# Tuning a minibinder against ribonuclease VapC

The target is ribonuclease VapC from Hyphomicrobiales.

Target sequence: MFLDASVLIAVLAGEPEALAVKSAMLQTMTLSTSQVAIFETSCRLAKLRGLSVADAHREVIDFLQILGVAELAIDAEVGAVAHACAARYHHLTGHPARLNMGDCFAYAAARTSGLKLAYKGNDFVHTDIDGARFGPEAGPVRS

Starting binder: NPNLTPAERLSVDLAYFRMVFALITGEGAQSKDQSPRARKARRLRFEIKDLILQFVRLHRKGDPADYAEMERLAAEIFALIAEYAAL

A model of the two together, with the target as the first chain:
């Protein structure tokens, strides 16, 4: 399972979905994330909790280390798939998915590794990704 | 289990400590409670997580010379978990 920043934030900030995400993580043998997801999580956690980015980053790394979450490299293959993802789903295309840069890299890392993308909310419901979705149901538009 | 080797027992402890660390992570993050009980809970969560991190770092190193220290850390972690559960 590849962990998007949205599920990492849900756990670390104690959001309502935290227990469901933790349960899924503890039941999964192969957990992964990437430096883009770590960066987004660190910056958002810093804002939410009034921490420095360095302190927030330390908390993210410690959590990932304890849970045995592997870091997937952002290589040329991941980059190529992220560009293909952006060409279809980026908010510049007018597509309902409205993915940002971080979403495109999360999509690419999950796709190239063959792992399910764990995410919260509506970020990927309009895409073709094999996902584990947490939180409220998506809106009326289907992917 | 008295039939486990030291290494096997420490690996069982590791699995339990990972679960505890995950369960207490983010607990009370949204709370505004400043009672003595809530402050103690926050201190215990911090201490438990810090000691679990030390235990995991030694376990990852995998040096049998550290087993006595790891057993001492495990005993301290269990005592803090029991104190936290009693709140």
């Amino acid at each position: 399972m590849f962990l998007d920043a949205s599920v990492l934030i849900a756990v670390l900030a104690g959001e309502p979905e935290a227990l469901a995400v933790k349960s899924a993580m503890l039941q999964t043998m192969t957990l992964s994330t990437s430096q883009v997801a770590i960066f987004e999580t660190s910056c958002r956690l810093a804002k939410l909790r009034g921490l420095s980015v360095a302190d927030a980053h330390r908390e993210v790394i410690d959590f990932l280390q304890i849970l045995g979450v592997a870091e997937l490299a952002i290589d040329a293959e991941v980059g190529a798939v992220a560009h293909a993802c952006a060409a279809r789903y980026h908010h510049l295309t007018g597509h309902p998915a409205r993915l940002n840069m971080g979403d495109c890299f999360a999509y690419a890392a999950a796709r190239t590794s063959g792992l399910k993308l764990a995410y919260k909310g509506n970020d990927f419901v309009h895409t073709d990704i094999d996902g584990a979705r947490f939180g409220p149901e998506a809106g009326p538009v289907r992917s | 289990n008295p039939n486990l080797t030291p290494a096997e027992r420490l690996s069982v402890d590791l699995a339990y400590f990972r679960m505890v660390f995950a369960l207490i992570t983010g607990e009370g993050a949204q709370s505004k409670d400043q009672s003595p009980r809530a402050r103690k809970a926050r201190r215990l969560r911090f201490e438990i997580k810090d000691l679990i991190l030390q235990f995991v770092r030694l376990h990852r190193k995998g040096d049998p010379a550290d087993y006595a220290e790891m057993e001492r850390l495990a005993a301290e972690i269990f005592a803090l978990i029991a104190e936290y559960a009693a709140l």

All structures and binding effects here are computed rather than measured, and would need confirming at the bench.

## The surface around target Phe63 and Ile66

If you make F21M/L53P in the starting binder, predicted binding goes down sharply. Binder Phe21, in helix 1, normally rests against target Phe63 and Ile66, while Leu53, in helix 2, covers target Asp62 and Ile66. The variant has no reliable bound structure. Proline probably disrupts helix 2, but its effect can't be separated from losing the aromatic ring.

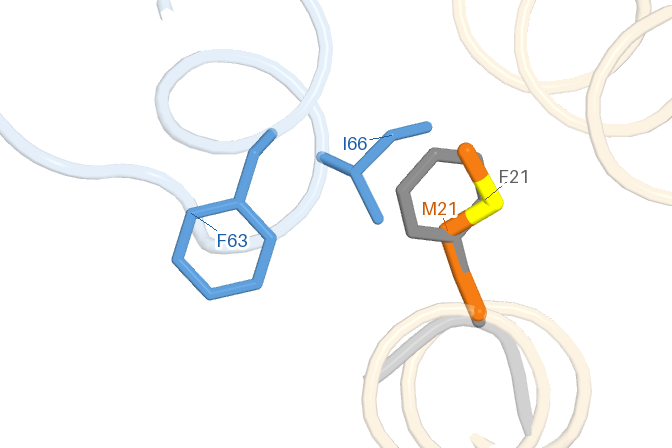
F21M overlaid on the earlier pose near target Phe63 and Ile66, with the old side chain gray, the new one orange and target residues blue. Each close-up shows one of several predicted models, with close polar atoms joined by dashes; some don't hold up in repeat predictions, and the text doesn't count them.

Once F21M/L53V is made, the modelled interaction is badly undermined. Binder Met21 touches target Ile66 and Leu67 but gives up Phe63, and Val53 keeps the same partners as leucine. So this pair of positions suffers even without a proline. The missing ring-to-ring contact is one suspect, and valine's shorter reach and poorer fit to a helix are others.

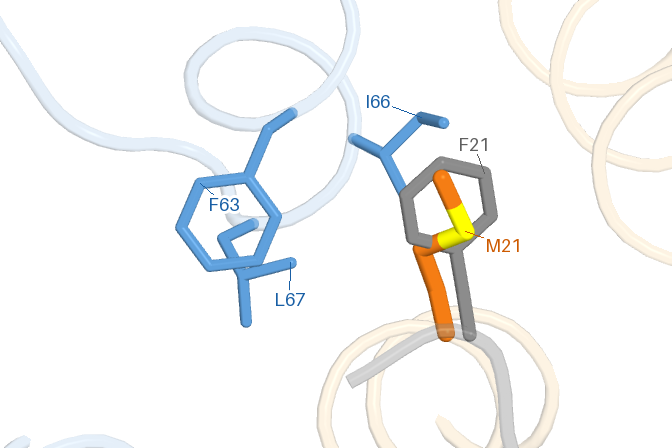
F21M beside target Phe63, Ile66 and Leu67.

With T25Q/V56Y, the binder is expected to bind much less tightly. Its loop residue Thr25 lies against target Phe63 and hydrogen-bonds through its backbone to target Lys22, while Val56 in helix 2 meets target Ile66. Both replacements are larger and may crowd the interface, though the variant's placement is too uncertain to check.

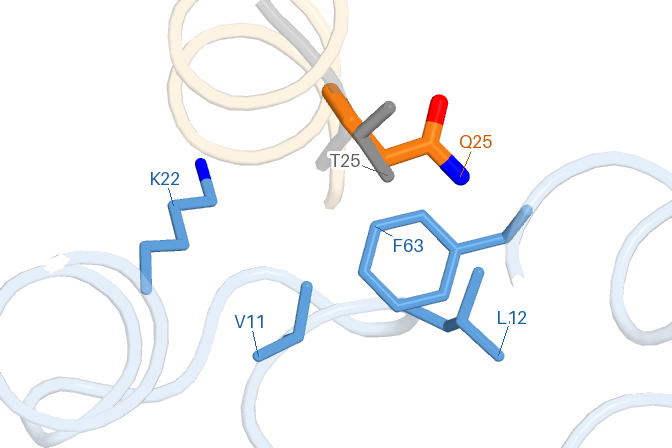
T25Q superimposed on the earlier pose, with target Val11, Leu12, Lys22 and Phe63.

R18M/F21Y on this target: a large predicted impairment. Binder Arg18, in helix 1, leans on target Ile66 and hydrogen-bonds to its backbone, a bond methionine's side chain cannot donate. Tyrosine meanwhile brings a hydroxyl into the greasy spot held by binder Phe21. Either could be why no convincing complex emerges.

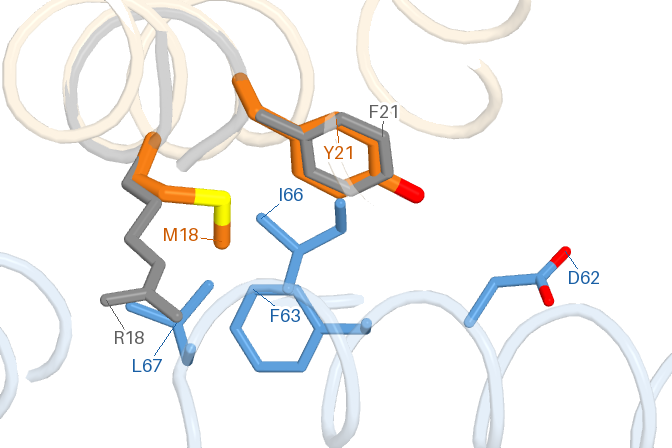
R18M/F21Y placed on the earlier pose, facing target Asp62, Phe63, Ile66 and Leu67.

After A22E/Q30G, the binder is predicted to hold on far more loosely than the current lead, still the starting design. Binder Ala22, in helix 1, sits against target Leu26 and Leu67, and loop residue Gln30 hydrogen-bonds to the backbone of target Ala13. With no dependable new structure, I can only infer that a charge among leucines, the loss of the glutamine side chain, or both are costly.

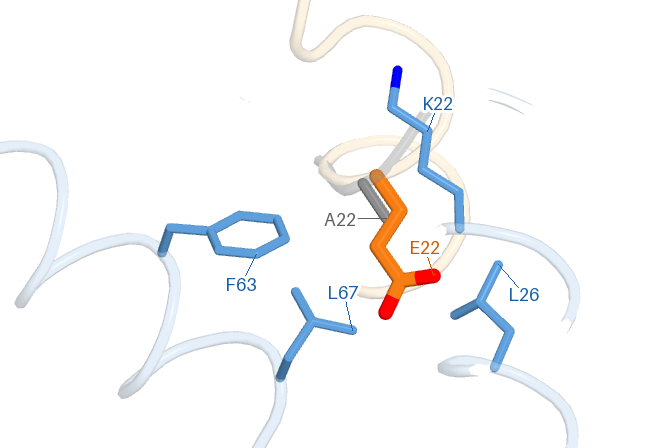
A22E overlaid on the earlier pose among target Lys22, Leu26, Phe63 and Leu67.

If you make V56I alone, computed binding goes down. Binder Ile56 contacts target Ile66 just as valine does, but over on helix 1, Ala22 loses touch with target Leu67. That suggests even one extra carbon here can shift how the binder sits.

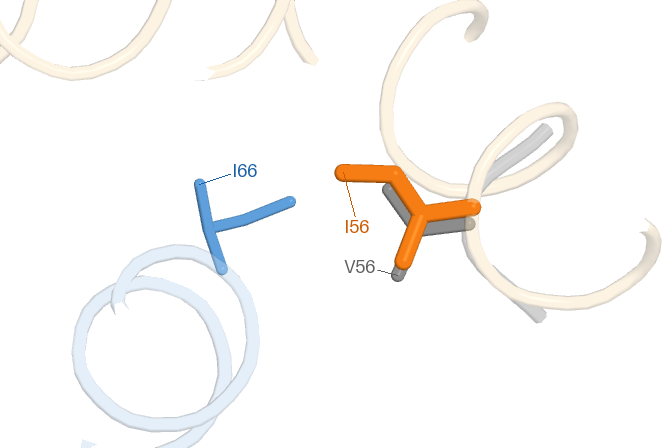
V56I against target Ile66.

Once R18H is made, the predicted interaction is severely weakened, and the binder has no well-defined position on the target. As a single change, this shows that binder Arg18 matters in its own right. Histidine is shorter and mostly uncharged, so it probably can't reproduce the hydrogen bond to the backbone of target Ile66.

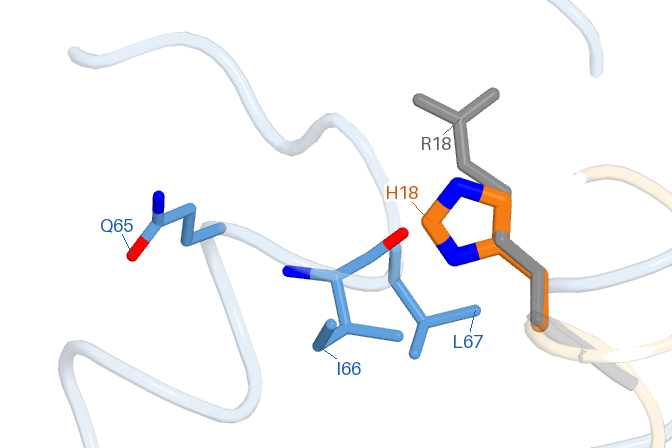
R18H mapped onto the earlier pose near target Gln65, Ile66 and Leu67.

With L53F, binding is expected to be much looser. Binder Leu53 fits against target Asp62 and Ile66, whereas the phenylalanine variant can't be placed with confidence. Both side chains are hydrophobic, so the likely trouble is shape: a broad, rigid ring where leucine used to fit.

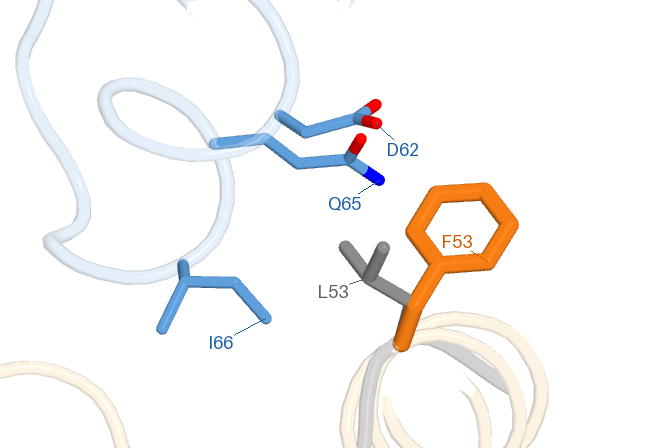
L53F set on the earlier pose, with target Asp62, Gln65 and Ile66.

## The flanks near target Lys22, Asp62 and Gln65

L23Y/R60N on this target: a large predicted improvement, which makes it the current lead. In helix 1, binder Tyr23 keeps leucine's backbone hydrogen bond to target Lys22. In helix 2, Arg60 had rested on target Gln65, while Asn60 makes no lasting contact.

The gains appear elsewhere. Binder Arg18 shifts its packing from target Ile66 to Leu67, Phe21 adds target Leu67 and Thr25 adds target Val11, although Ala22 lets go of target Leu67. The binder seems to settle differently, but neither change can be credited alone. Both are carried forward.

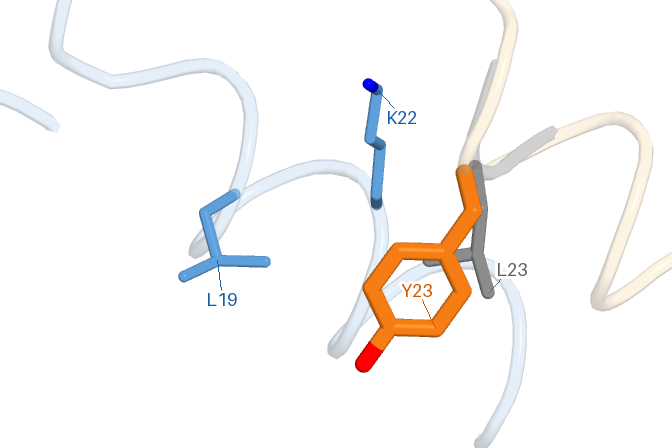
L23Y next to target Leu19 and Lys22.

After K49T/I52F, the modelled grip is far looser than the current lead's. In that lead's helix 2, Lys49 forms a salt bridge with target Asp62 and Ile52 helps surround target Ile66. Threonine removes the charge and phenylalanine adds bulk. Either might hurt, and there is no trustworthy bound structure to help decide.

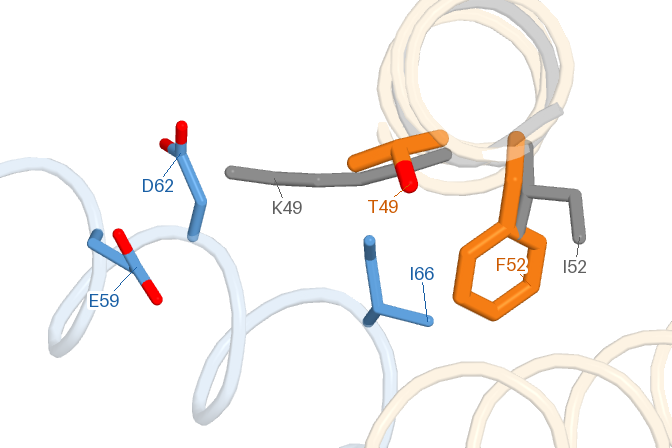
K49T/I52F overlaid on the earlier pose beside target Glu59, Asp62 and Ile66.

If you make T25M/K49N, predicted binding falls steeply, and the binding geometry is again uncertain. In the current lead, Thr25 nestles among target Val11, Leu12 and Phe63, where methionine may be too long. Asparagine also can't replace the salt bridge from binder Lys49, so the cause stays ambiguous.

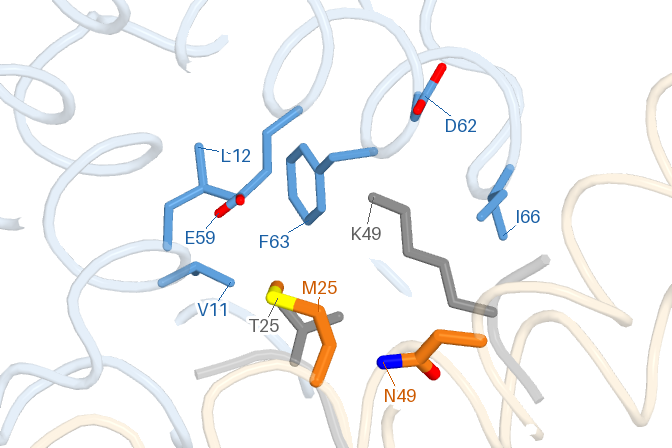
T25M/K49N with target Val11, Leu12, Glu59, Asp62, Phe63 and Ile66.

Once L53T/V56I is made, the computed interaction is weakened. Binder Leu53 spans target Asp62, Gln65 and Ile66, but Thr53 only grazes Ile66. Binder position 56 keeps target Ile66 and drops Gln65. The Lys49 salt bridge goes too, as do the contacts of binder Ile52 with target Ile66 and binder Thr25 with target Val11. A small polar residue probably covers this patch poorly, though V56I was already unfavorable alone in the starting design.

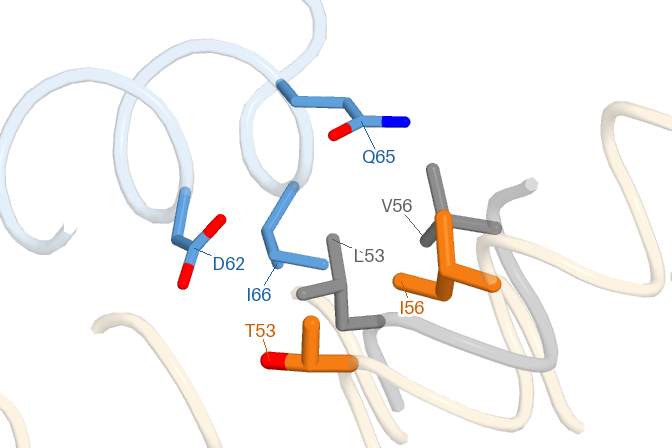
L53T/V56I facing target Asp62, Gln65 and Ile66.

With R57M, the binder is expected to bind less tightly. Arg57, in its helix 2, makes a salt bridge to target Asp62 and a hydrogen bond to target Gln65. Methionine makes neither and merely brushes Gln65. Binder Lys49, Leu53 and Thr25 also lose their contacts with target Asp62, Gln65 and Val11, respectively. This polar edge apparently needs arginine's charged tip as well as its length.

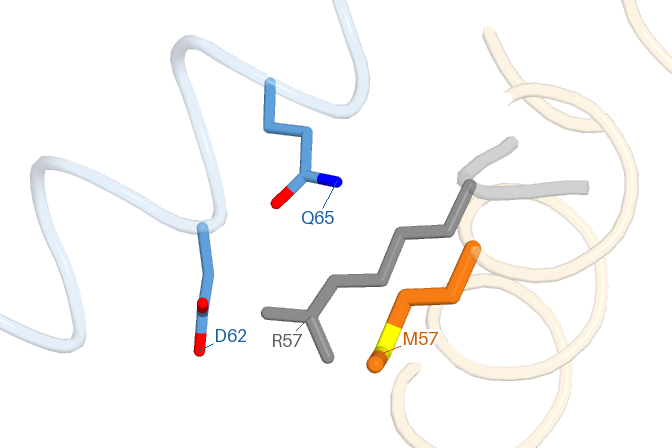
R57M near target Asp62 and Gln65.

## Helix 1 and the adjoining loop

M19Y/Q30Y on this target: a predicted impairment. Binder position 19, in helix 1, only skims target Leu26 with either side chain, and Tyr30 hydrogen-bonds to the backbone of target Ala13 as Gln30 does. The contacts don't explain this loss.

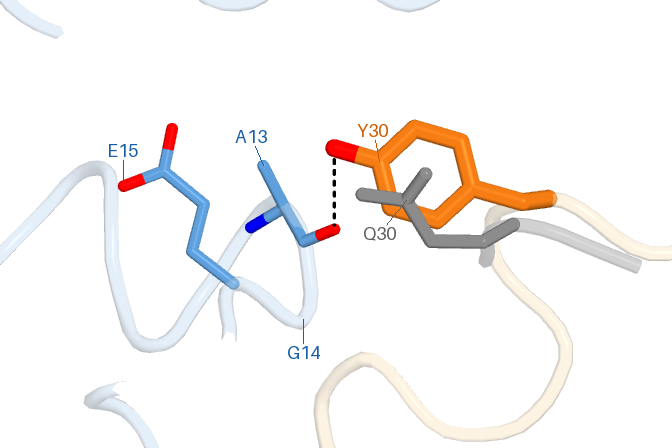
Q30Y alongside target Ala13, Gly14 and Glu15.

After A22L, the binder is predicted to hold on more tightly than the current lead does. In that lead, Ala22 packs only against target Leu26. Leucine reaches target Lys22, Met25, Leu26, Phe63 and Leu67, and the backbone hydrogen bond to Lys22 survives. Binder Met19 and Tyr23 also close onto target Leu26.

Leucine seems to fill a hydrophobic hollow that alanine leaves partly empty, which would also fit the poor showing of the variant with glutamate here. The gain comes despite losing the salt bridge between binder Lys49 and target Asp62. A22L joins L23Y/R60N in the current lead.

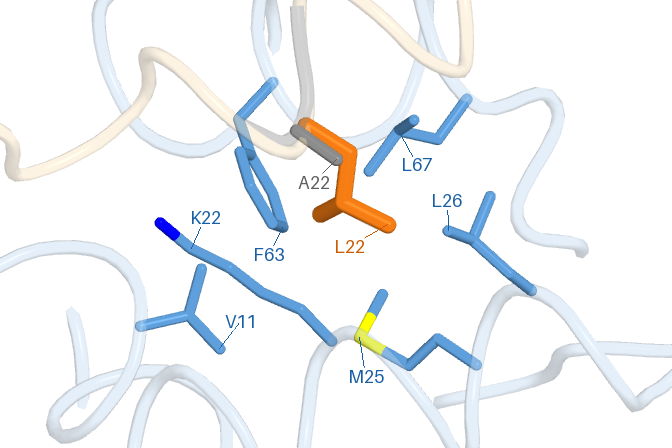
A22L among target Val11, Lys22, Met25, Leu26, Phe63 and Leu67.

If you make R18Y, computed binding drops a long way. Binder Tyr18 lies against target Leu26, Ile66 and Leu67, but lacks arginine's hydrogen bond to the Ile66 backbone. Binder Phe21, Leu22 and Thr25 also part from target Leu67, Met25 and Val11, respectively. Taken with the histidine and methionine variants, this suggests that packing alone can't replace arginine's polar anchor.

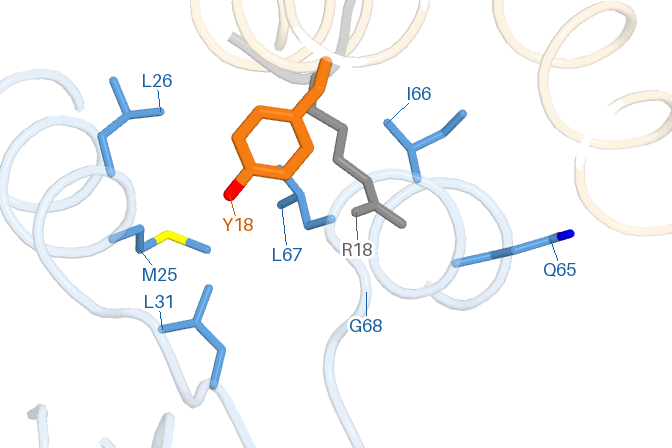
R18Y with target residues including Leu26, Ile66 and Leu67.

Once T25V is made, the predicted interaction stays about as strong as in the current lead, and the change isn't carried forward. Binder Val25 keeps the backbone bond to target Lys22 and the contact with Phe63, but not those with Val11 and Leu12. Binder Leu22 also loses target Phe63, and Tyr23 loses target Leu26. Valine is nearly threonine's shape, so compact size may matter more here than the hydroxyl.

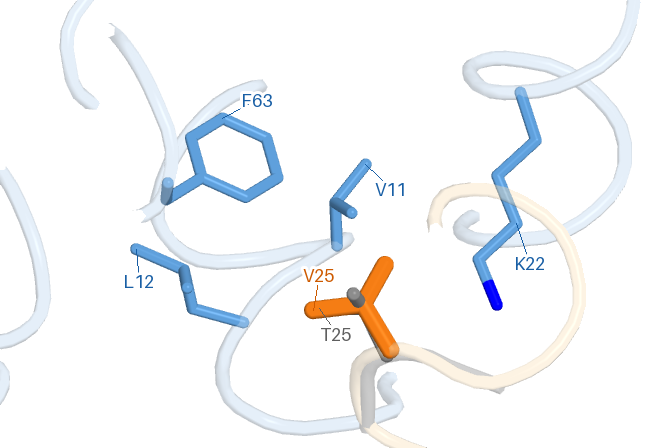
T25V beside target Val11, Leu12, Lys22 and Phe63.

## The whole interface

The best design overall carries A22L/L23Y/R60N. It is predicted to bind far better than the starting design, with a confidently modelled interface.

Final sequence: NPNLTPAERLSVDLAYFRMVFLYITGEGAQSKDQSPRARKARRLRFEIKDLILQFVRLHNKGDPADYAEMERLAAEIFALIAEYAAL

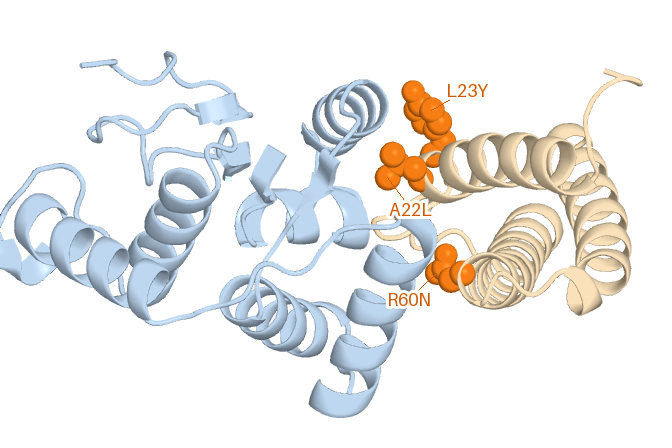
The final complex, with the target pale blue, the binder pale orange and the side chains changed by A22L/L23Y/R60N as orange spheres.

The predictions favor close-fitting hydrophobic cover over target Leu26, Phe63, Ile66 and Leu67. On the binder, that means Phe21 and Leu22 in helix 1, with Ile52, Leu53 and Val56 gathered around target Ile66. They also favor binder Arg18 bonding to the Ile66 backbone and Arg57 pairing with target Asp62 and Gln65. Keep the binder backbone at 22, 23 and 25 within reach of target Lys22, with a compact threonine or valine at 25. Binder Tyr23 and Asn60 are supported only as a pair, while the Lys49 salt bridge looks expendable in exchange for better packing.

The same predictions argue against replacing Arg18 or Arg57, or adding bulk at binder positions 53 and 56. On the weaker evidence of paired changes, they also discourage a proline in helix 2, a negative charge at 22, long side chains at 25 and substitutes for Phe21. The clearest place for extra hydrophobic bulk is binder position 22.